User: The target is a DUF3347 domain-containing protein from Chitinophaga, possibly just one domain of it.

Target sequence: MKQWILPAALMALAACGGNAPKQADATKPEDTTATVTTAAAATVSLKNDALNAVLEHYEKLTEALVKGDVSGAKVAAAAIEVGAPAADASGKLAESAKAIGAAADINAQRVAYSSLNDSFIGLVKASGMNSGELHVEFCPMAFDNKGGRWISKSKDIRNPYFGDEMLTCGTVEETVK

Starting minibinder, 74 residues: NPTLEDIEREIRDYKKMKVYGEKNLRRAKEEVENGEGDLEEYLLQKRRFNEQMKQMAEKIKRDQEEYIEQLKSQ

A model of the two together, with the target as the first chain:
């Protein structure tokens, strides 16, 4: 394990030219990100149209949890709760979304999000894809090593259970095509 | 393409996960030894942890090699 770190340390030292001061010019060009991902994101379509609508809000929910944004997660979860009856007759998807909205803090939201994933991933698999693919991702460390799953358009790991604490914890467990 | 910042974050997360996961595994092992835990669940958690650490190390290595290759192509 130490040997893997040594090569990275050398590369970090070689980045000496990047020490110019930066400015916290935070105007992160969001359009640049959208432009870069346009081809991949525009091609994901589930056979169940109600699930396509839920997926848009699910992605916002995931991003809010990555950022630790309790208010953003509540807003996204409320939108999922509204769309869920059309996508899931069992009521489980709506129940989990409601629980996220009712949660007192980010940790309680993440617990309910894990339950939502049990339902949502199953619905995605049952629907199948018209185009594109989705990746089921898994972090074995979530919830005291009980593990947690989520689904994403990207193979890049951005962990919603730990957020910035362990952002890259996880692997692609399965790809739904 | 991975950036240097991406690789540094991956290494930082690897180190944090190692500390956190080993702590949880020690607790789970202690619970089994005290008769309060399930041996098969502990062994599953241990296997998953070791596989996750291996996968993260392999990804860091691939990203480092790809980054170096990008520098050579400039």
């Amino acid at each position: 394990m130490k040997q893997w770190i040594l090569p990275a340390a050398l590369m970090a030292l070689a980045a000496c030219g990047g020490n110019a001061p930066k400015q916290a010019d935070a105007t992160k060009p969001e359009d640049t990100t959208a432009t870069v991902t346009t081809a991949a994101a525009a091609t994901v379509s589930l056979k169940n149209d109600a699930l396509n609508a839920v997926l848009e809000h699910y992605e916002k929910l995931t991003e809010a949890l990555v950022k630790g944004d309790v208010s953003g997660a509540k807003v996204a979860a409320a939108a999922i709760e509204v769309g869920a009856p059309a996508a899931d007759a069992s009521g489980k998807l709506a129940e989990s979304a409601k629980a996220i909205g009712a949660a007192a803090d980010i940790n309680a939201q993440r617990v309910a999000y894990s339950s939502l994933n049990d339902s949502f991933i199953g619905l995605v698999k049952a629907s199948g894809m018209n185009s594109g693919e989705l990746h089921v991702e898994f972090c074995p460390m979530a919830f005291d090593n009980k593990g947690g799953r989520w689904i994403s358009k990207s193979k890049d790991i951005r962990n919603p259970y730990f957020g910035d604490e362990m952002l890259t914890c996880g692997t692609v467990e399965e790809t739904v095509k | 393409n991975p950036t240097l910042e991406d690789i540094e974050r991956e290494i930082r997360d690897y180190k944090k996960m190692k500390v956190y996961g080993e702590k949880n595994l020690r607790r789970a092992k202690e619970e089994v030894e005290n008769g309060e835990g399930d041996l098969e669940e502990y062994l599953l958690q241990k296997r998953r942890f070791n596989e996750q650490m291996k996968q993260m190390a392999e990804k860091i290595k691939r990203d480092q090699e790809e980054y170096i290759e990008q520098l050579k192509s400039q």

Where is the site?

Advisor: Two binder helices meet the target's loop residues P140, M141, D144–K146, F162 and D164–G170, and strand residues F138, R149 and T171. All structures and binding effects here are model predictions, presumably reasonable but not measured. Each round is compared with the parent sequence, the best design so far.

User: Round 1 pairs K16→L and L25→I in the first helix. K16 rests on target M166, and L25 grazes target N145. Gain, loss, or wash?

Advisor: A large predicted loss, with no reliable bound arrangement. Lysine may suit the target's nearby acidic D164 and E165, but neither mutation is isolated. The parent sequence stays.

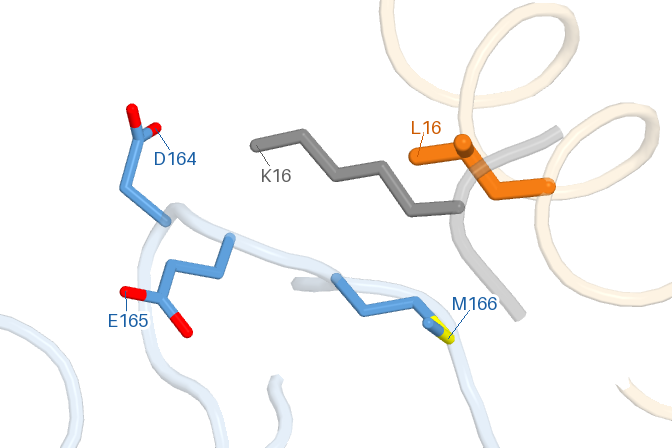
K16→L near target D164, E165 and M166, with the old side chain gray, the new one orange and target residues blue. Throughout, dashed lines are the polar contacts of just the one model drawn; a bond that most other predictions lack is treated as absent in the text.

User: Choose a label for N50→D, at a second-helix position without stable target contact: beneficial, detrimental, or neutral.

Advisor: Neutral, as modelled, so it is not kept. Aspartate finds no partner either, which probably makes its charge unimportant.

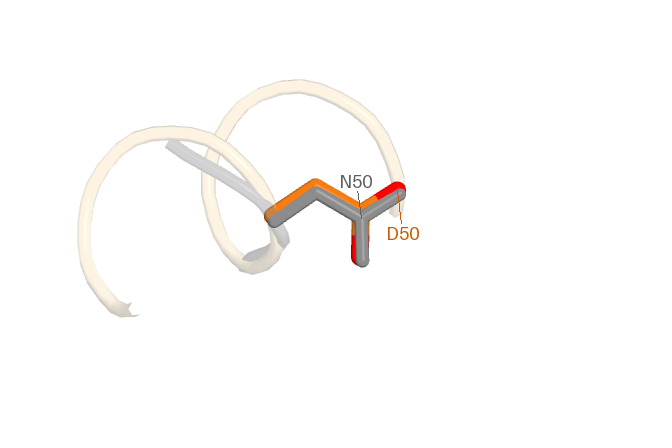
N50→D, with no target residue close enough to draw.

User: Is D13→N with Y20→L favourable? First-helix D13 touches target M166 and hydrogen-bonds to the L167 and T168 backbone and to T168's side chain. Y20 lies against target M141, F162 and M166.

Advisor: No, it is predicted to be strongly unfavourable and is discarded. No convincing complex emerges. Asparagine accepts hydrogen bonds less well and leucine lacks the broad ring, so either could be responsible.

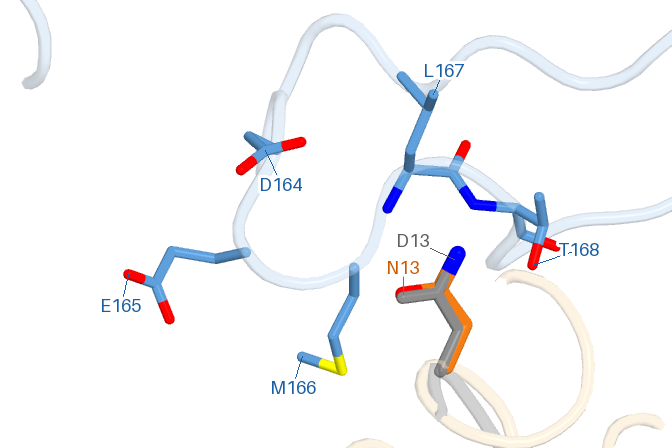
D13→N beside target D164 through T168.

User: Would L4→F with Q55→V leave binding unaffected? L4, early in the first helix, brushes target A12, while second-helix Q55 leans on target T171.

Advisor: Yes, predicted binding is essentially unaffected, and neither is retained. F4 has no consistent contact, and binder R9 leaves target T168. V55 still meets T171, suggesting that contact needs no amide.

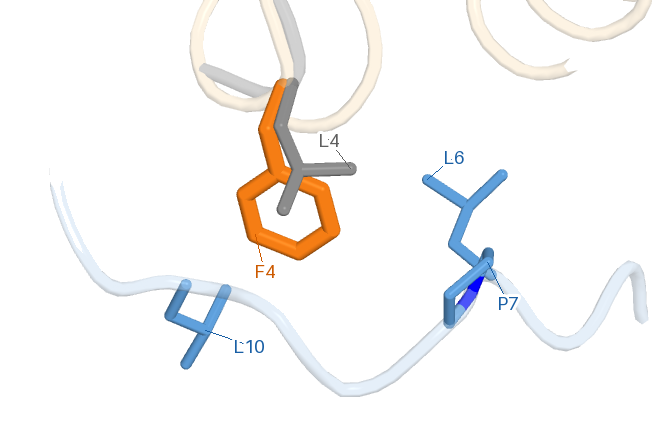
L4→F near target L6, P7 and L10.

User: Comment on E30→R with F49→M. First-helix E30 has no lasting target contact, and second-helix F49 sits against target M141.

Advisor: The pair favours binding in the model and joins the parent sequence. R30 remains unengaged, and M49 keeps the M141 contact. The binder shifts: its K16 gains a salt bridge to target E165, while Y20 leaves target M141 and M166. Flexible methionine may permit this, but the mutations' contributions cannot be separated.

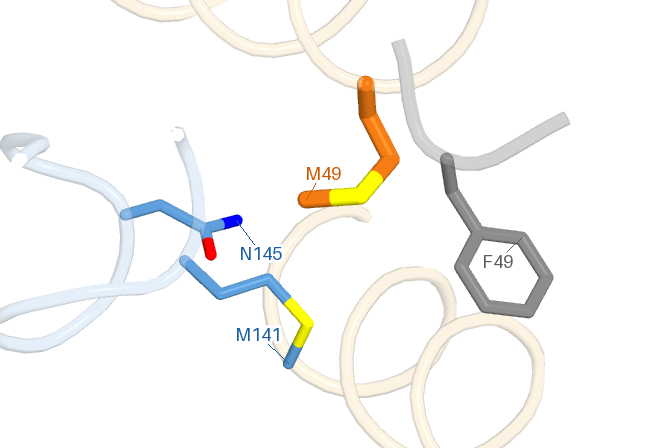
F49→M beside target M141 and N145.

User: Does M17→K reduce affinity? This first-helix methionine nestles against target P140 and M141.

Advisor: Yes, predicted affinity falls sharply, and M17 stays. The model cannot place the variant reliably, probably because burying a charge against nonpolar residues is costly.

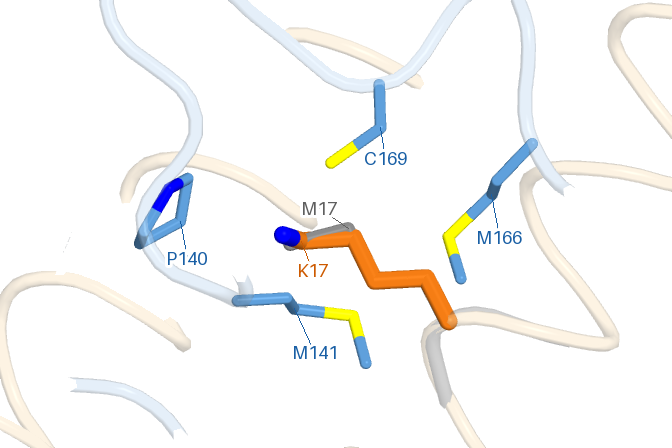
M17→K among target P140, M141, M166 and C169.

User: Quick check on E10→L, where the first-helix glutamate touches target T168: gain, loss, or wash?

Advisor: A predicted gain, carried forward. Leucine still meets T168 and may suit its methyl group better than a charged side chain does. Binder M17 picks up target M166, and Y20 picks up M141 and F162. Meanwhile, binder Q52 loses its hydrogen bond to target G170, and M56 leaves target C169.

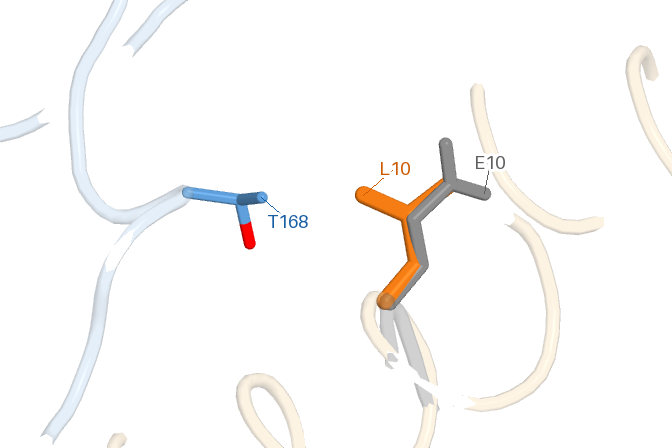
E10→L beside target T168.

User: Second-helix M56 now only skims target T168. Is M56→Q beneficial, detrimental, or neutral?

Advisor: Beneficial in the prediction, so Q56 enters the parent sequence. It hydrogen-bonds to T168, and binder Q52 regains its bond to the target's G170 backbone. A polar residue may suit this spot better than a poorly packed methionine.

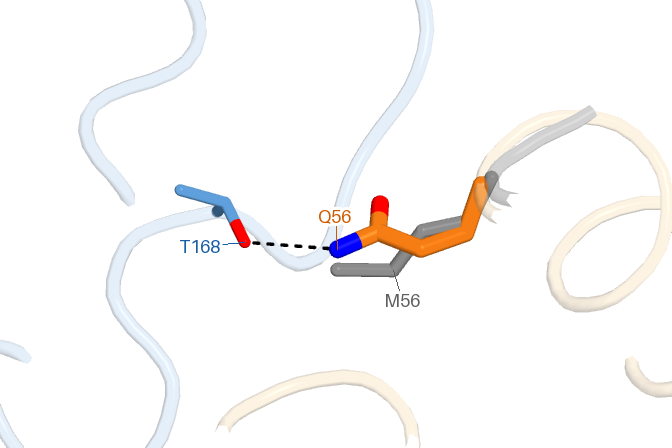
M56→Q beside target T168.

User: Is N1→Q with Q52→L favourable? N1, at the binder's tip, holds no target contact. Second-helix Q52 touches target P140 and G170, with that backbone hydrogen bond.

Advisor: It is computed to be neither favourable nor harmful, and is left out. Q1 stays free. L52 gives up the bond but adds target M141 to its contacts, and binder R48 reaches target P140. Extra packing plausibly offsets the lost bond.

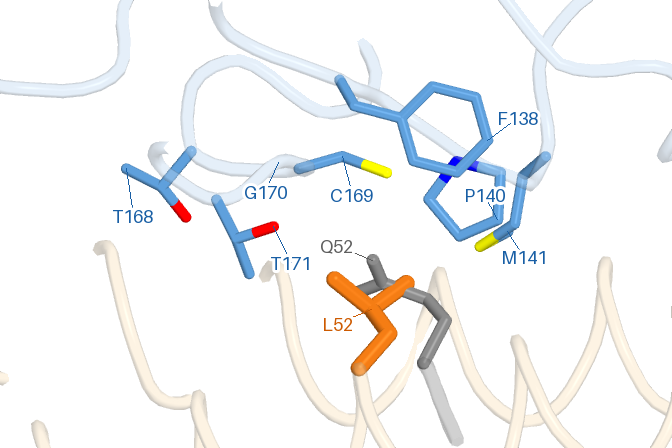
Q52→L near target F138, P140, M141 and T168 through T171.

User: Would R12→Y leave binding unaffected? First-helix R12 hydrogen-bonds to the backbone of target D164.

Advisor: No, predicted binding drops steeply, so R12 remains. Tyrosine makes no stable contact, and hydrogen bonds vanish from binder D13, Y20 and G21 to target L167, D144 and N145, respectively. Arginine's long, positive side chain seems to hold the helix in position along this acidic loop.

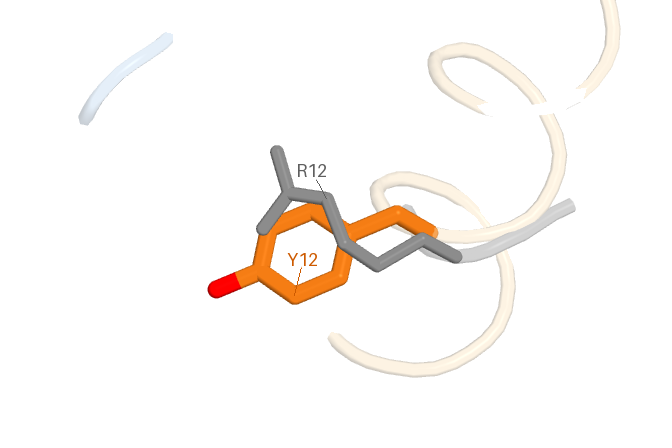
R12→Y, with no target residue near enough to show.

User: Does Q70→T favour or disfavour binding? Q70 lies late in the second helix, without persistent target contact.

Advisor: Neither, by prediction, and the parent sequence stands. Threonine is equally unengaged, presumably too far from the site to matter.

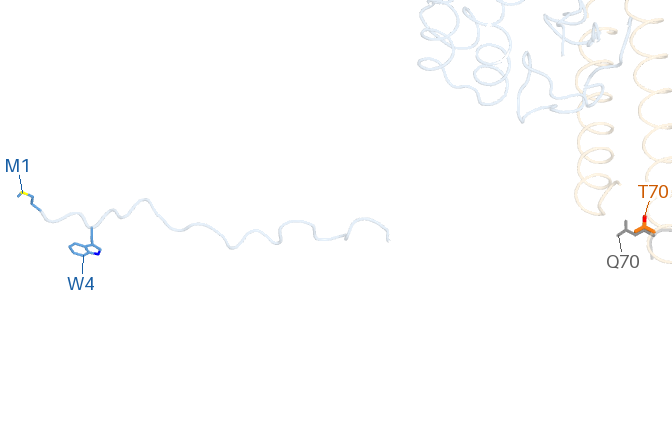
Q70→T with target M1 and W4.

User: Does Q56→T reduce affinity, given Q56's hydrogen bond to target T168?

Advisor: No, modelled affinity seems steady, and Q56 stays. The shorter threonine loses the bond and has no regular contact. The earlier gain may therefore owe more to replacing methionine with something polar than to that bond.

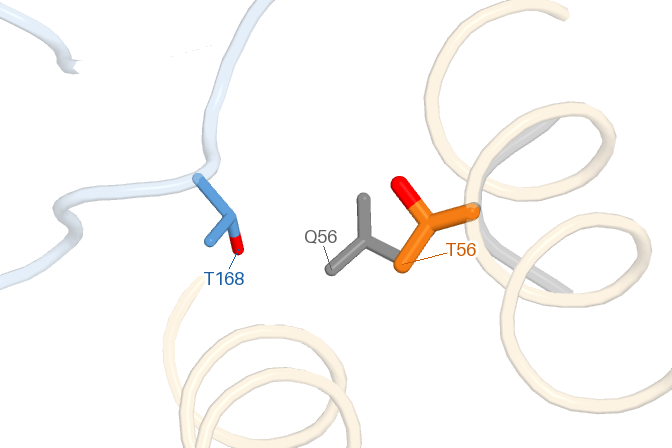
Q56→T near target T168.

User: Gain, loss, or wash for D13→E? D13 touches target M166 and hydrogen-bonds to L167 and T168.

Advisor: A predicted loss, so aspartate is retained. Glutamate keeps those bonds and adds packing on L167 and T168, while binder Q52 reaches target C169. However, binder R27 loses its salt bridge to target D144. The extra carbon may nudge the helix out of place.

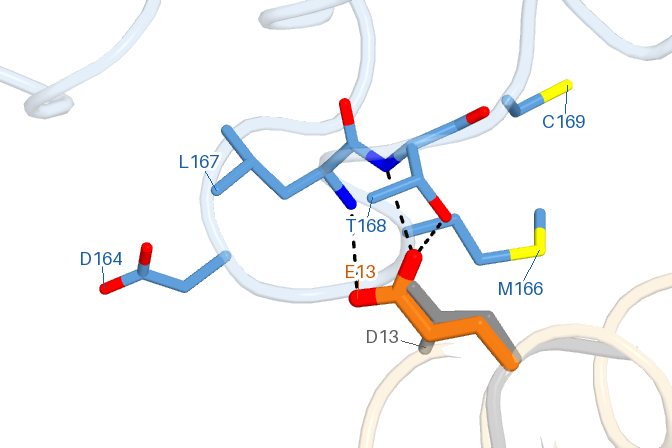
D13→E beside target D164 and M166 through C169.

User: How would you label M17→H? M17 now contacts target M141, M166 and C169.

Advisor: Severely detrimental in the model, and not adopted. No dependable bound structure appears. A rigid, polar ring probably fits this greasy patch poorly, and the lysine result likewise points to a need for nonpolar character.

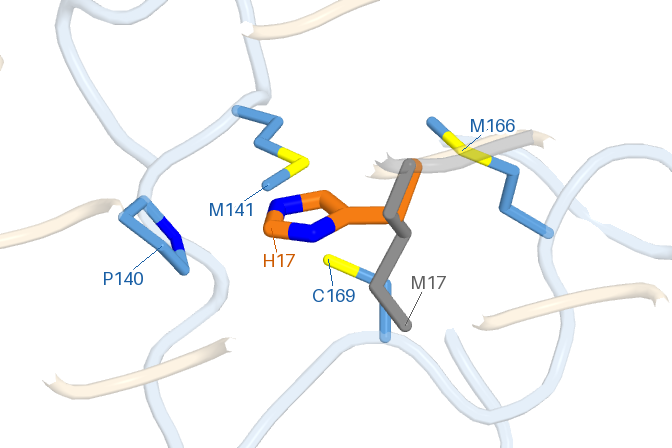
M17→H among target P140, M141, M166 and C169.

User: Is Q70→V with S73→F favourable? Neither residue, near the second helix's end, steadily touches the target.

Advisor: The prediction is neutral, leaving the parent sequence unchanged. Both replacements also lack stable contacts, so their hydrophobic surface apparently has nothing to cover.

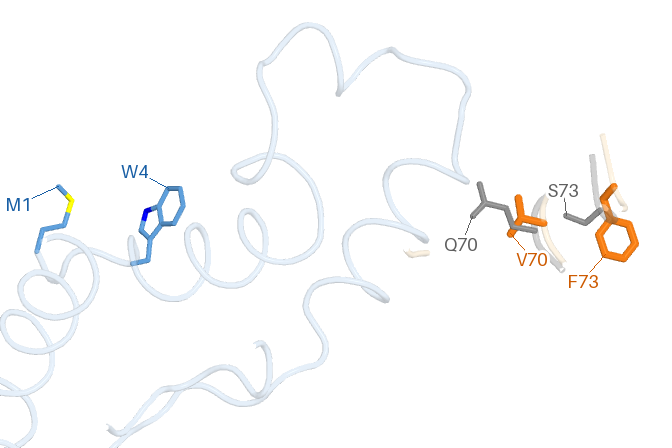
Q70→V and S73→F with target M1 and W4.

User: Would N1→Q alone, at the unengaged tip, leave binding unaffected?

Advisor: Yes, it is essentially unaffected in the model, and N1 stays. Glutamine again finds no partner, which suggests Q52→L was also roughly neutral by itself.

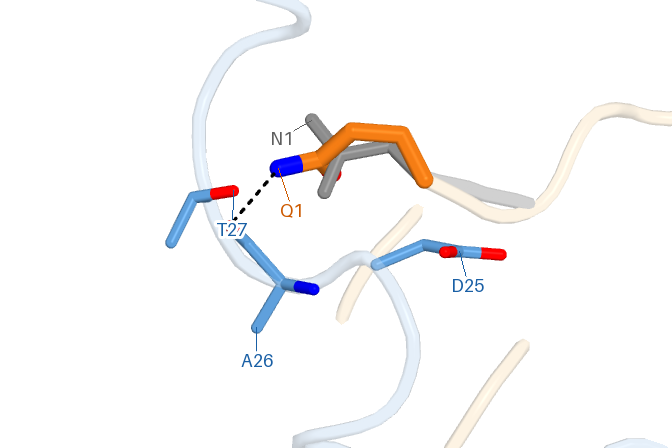
N1→Q near target D25, A26 and T27.

User: Comment on Q45→T. Second-helix Q45 rests against target N145.

Advisor: It is predicted to disfavour binding and is set aside. Threonine still touches N145, but binder N24 loses contact with target D144. A short, branched side chain may seat this end of the interface less well.

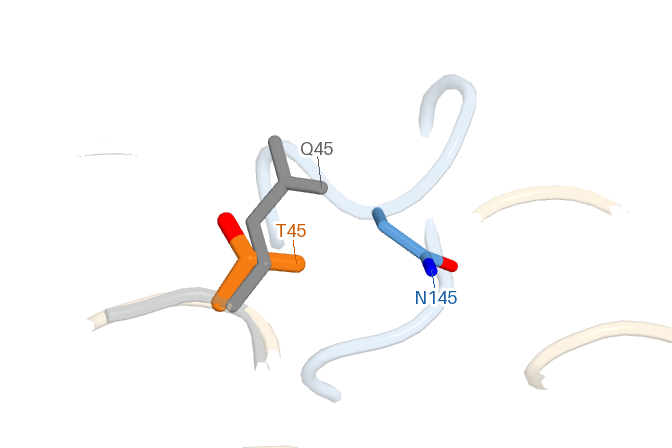
Q45→T beside target N145.

User: Which design is best overall?

Advisor: The one carrying E10→L, E30→R, F49→M and M56→Q. It has a confidently modelled interface and is predicted to bind far better than the start.

Final sequence: NPTLEDIERLIRDYKKMKVYGEKNLRRAKREVENGEGDLEEYLLQKRRMNEQMKQQAEKIKRDQEEYIEQLKSQ

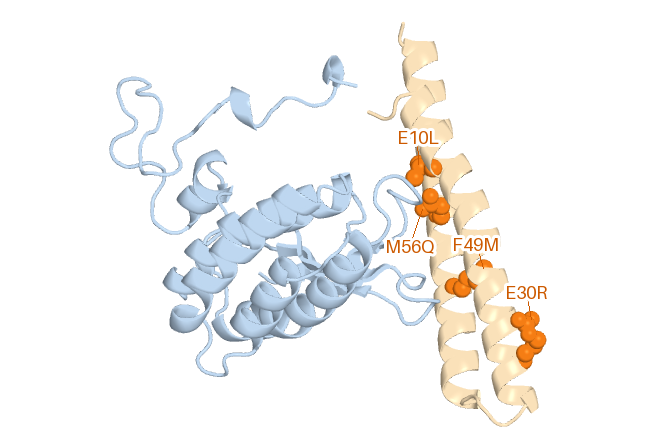
The final complex, with the target pale blue, the binder pale orange and side chains that differ from the start as orange spheres.

User: What does this target want from a binder?

Advisor: The predictions favour a nonpolar centre with well-placed polar groups around it. Binder M17 covers target M141, M166 and C169, flanked by Y20 and M49, although those two are never changed alone. Binder D13 offers a short carboxylate to the target's L167–T168 backbone. Beside target T168, leucine is preferred to glutamate at binder position 10, and a polar residue to methionine at 56.

Positive side chains line the acidic rim: binder R9 and R12 meet target D164, K16 meets E165, and R27 meets D144. Of these, only R12 has its importance shown in isolation. Glutamine at binder position 45 suits target N145, while positions 52 and 55 appear to tolerate nonpolar replacements, and the changes tried at the binder's ends matter little.

The predictions argue against lysine or histidine at binder position 17, tyrosine at 12, a longer acid at 13 and threonine at 45, as well as the pairs K16→L with L25→I and D13→N with Y20→L.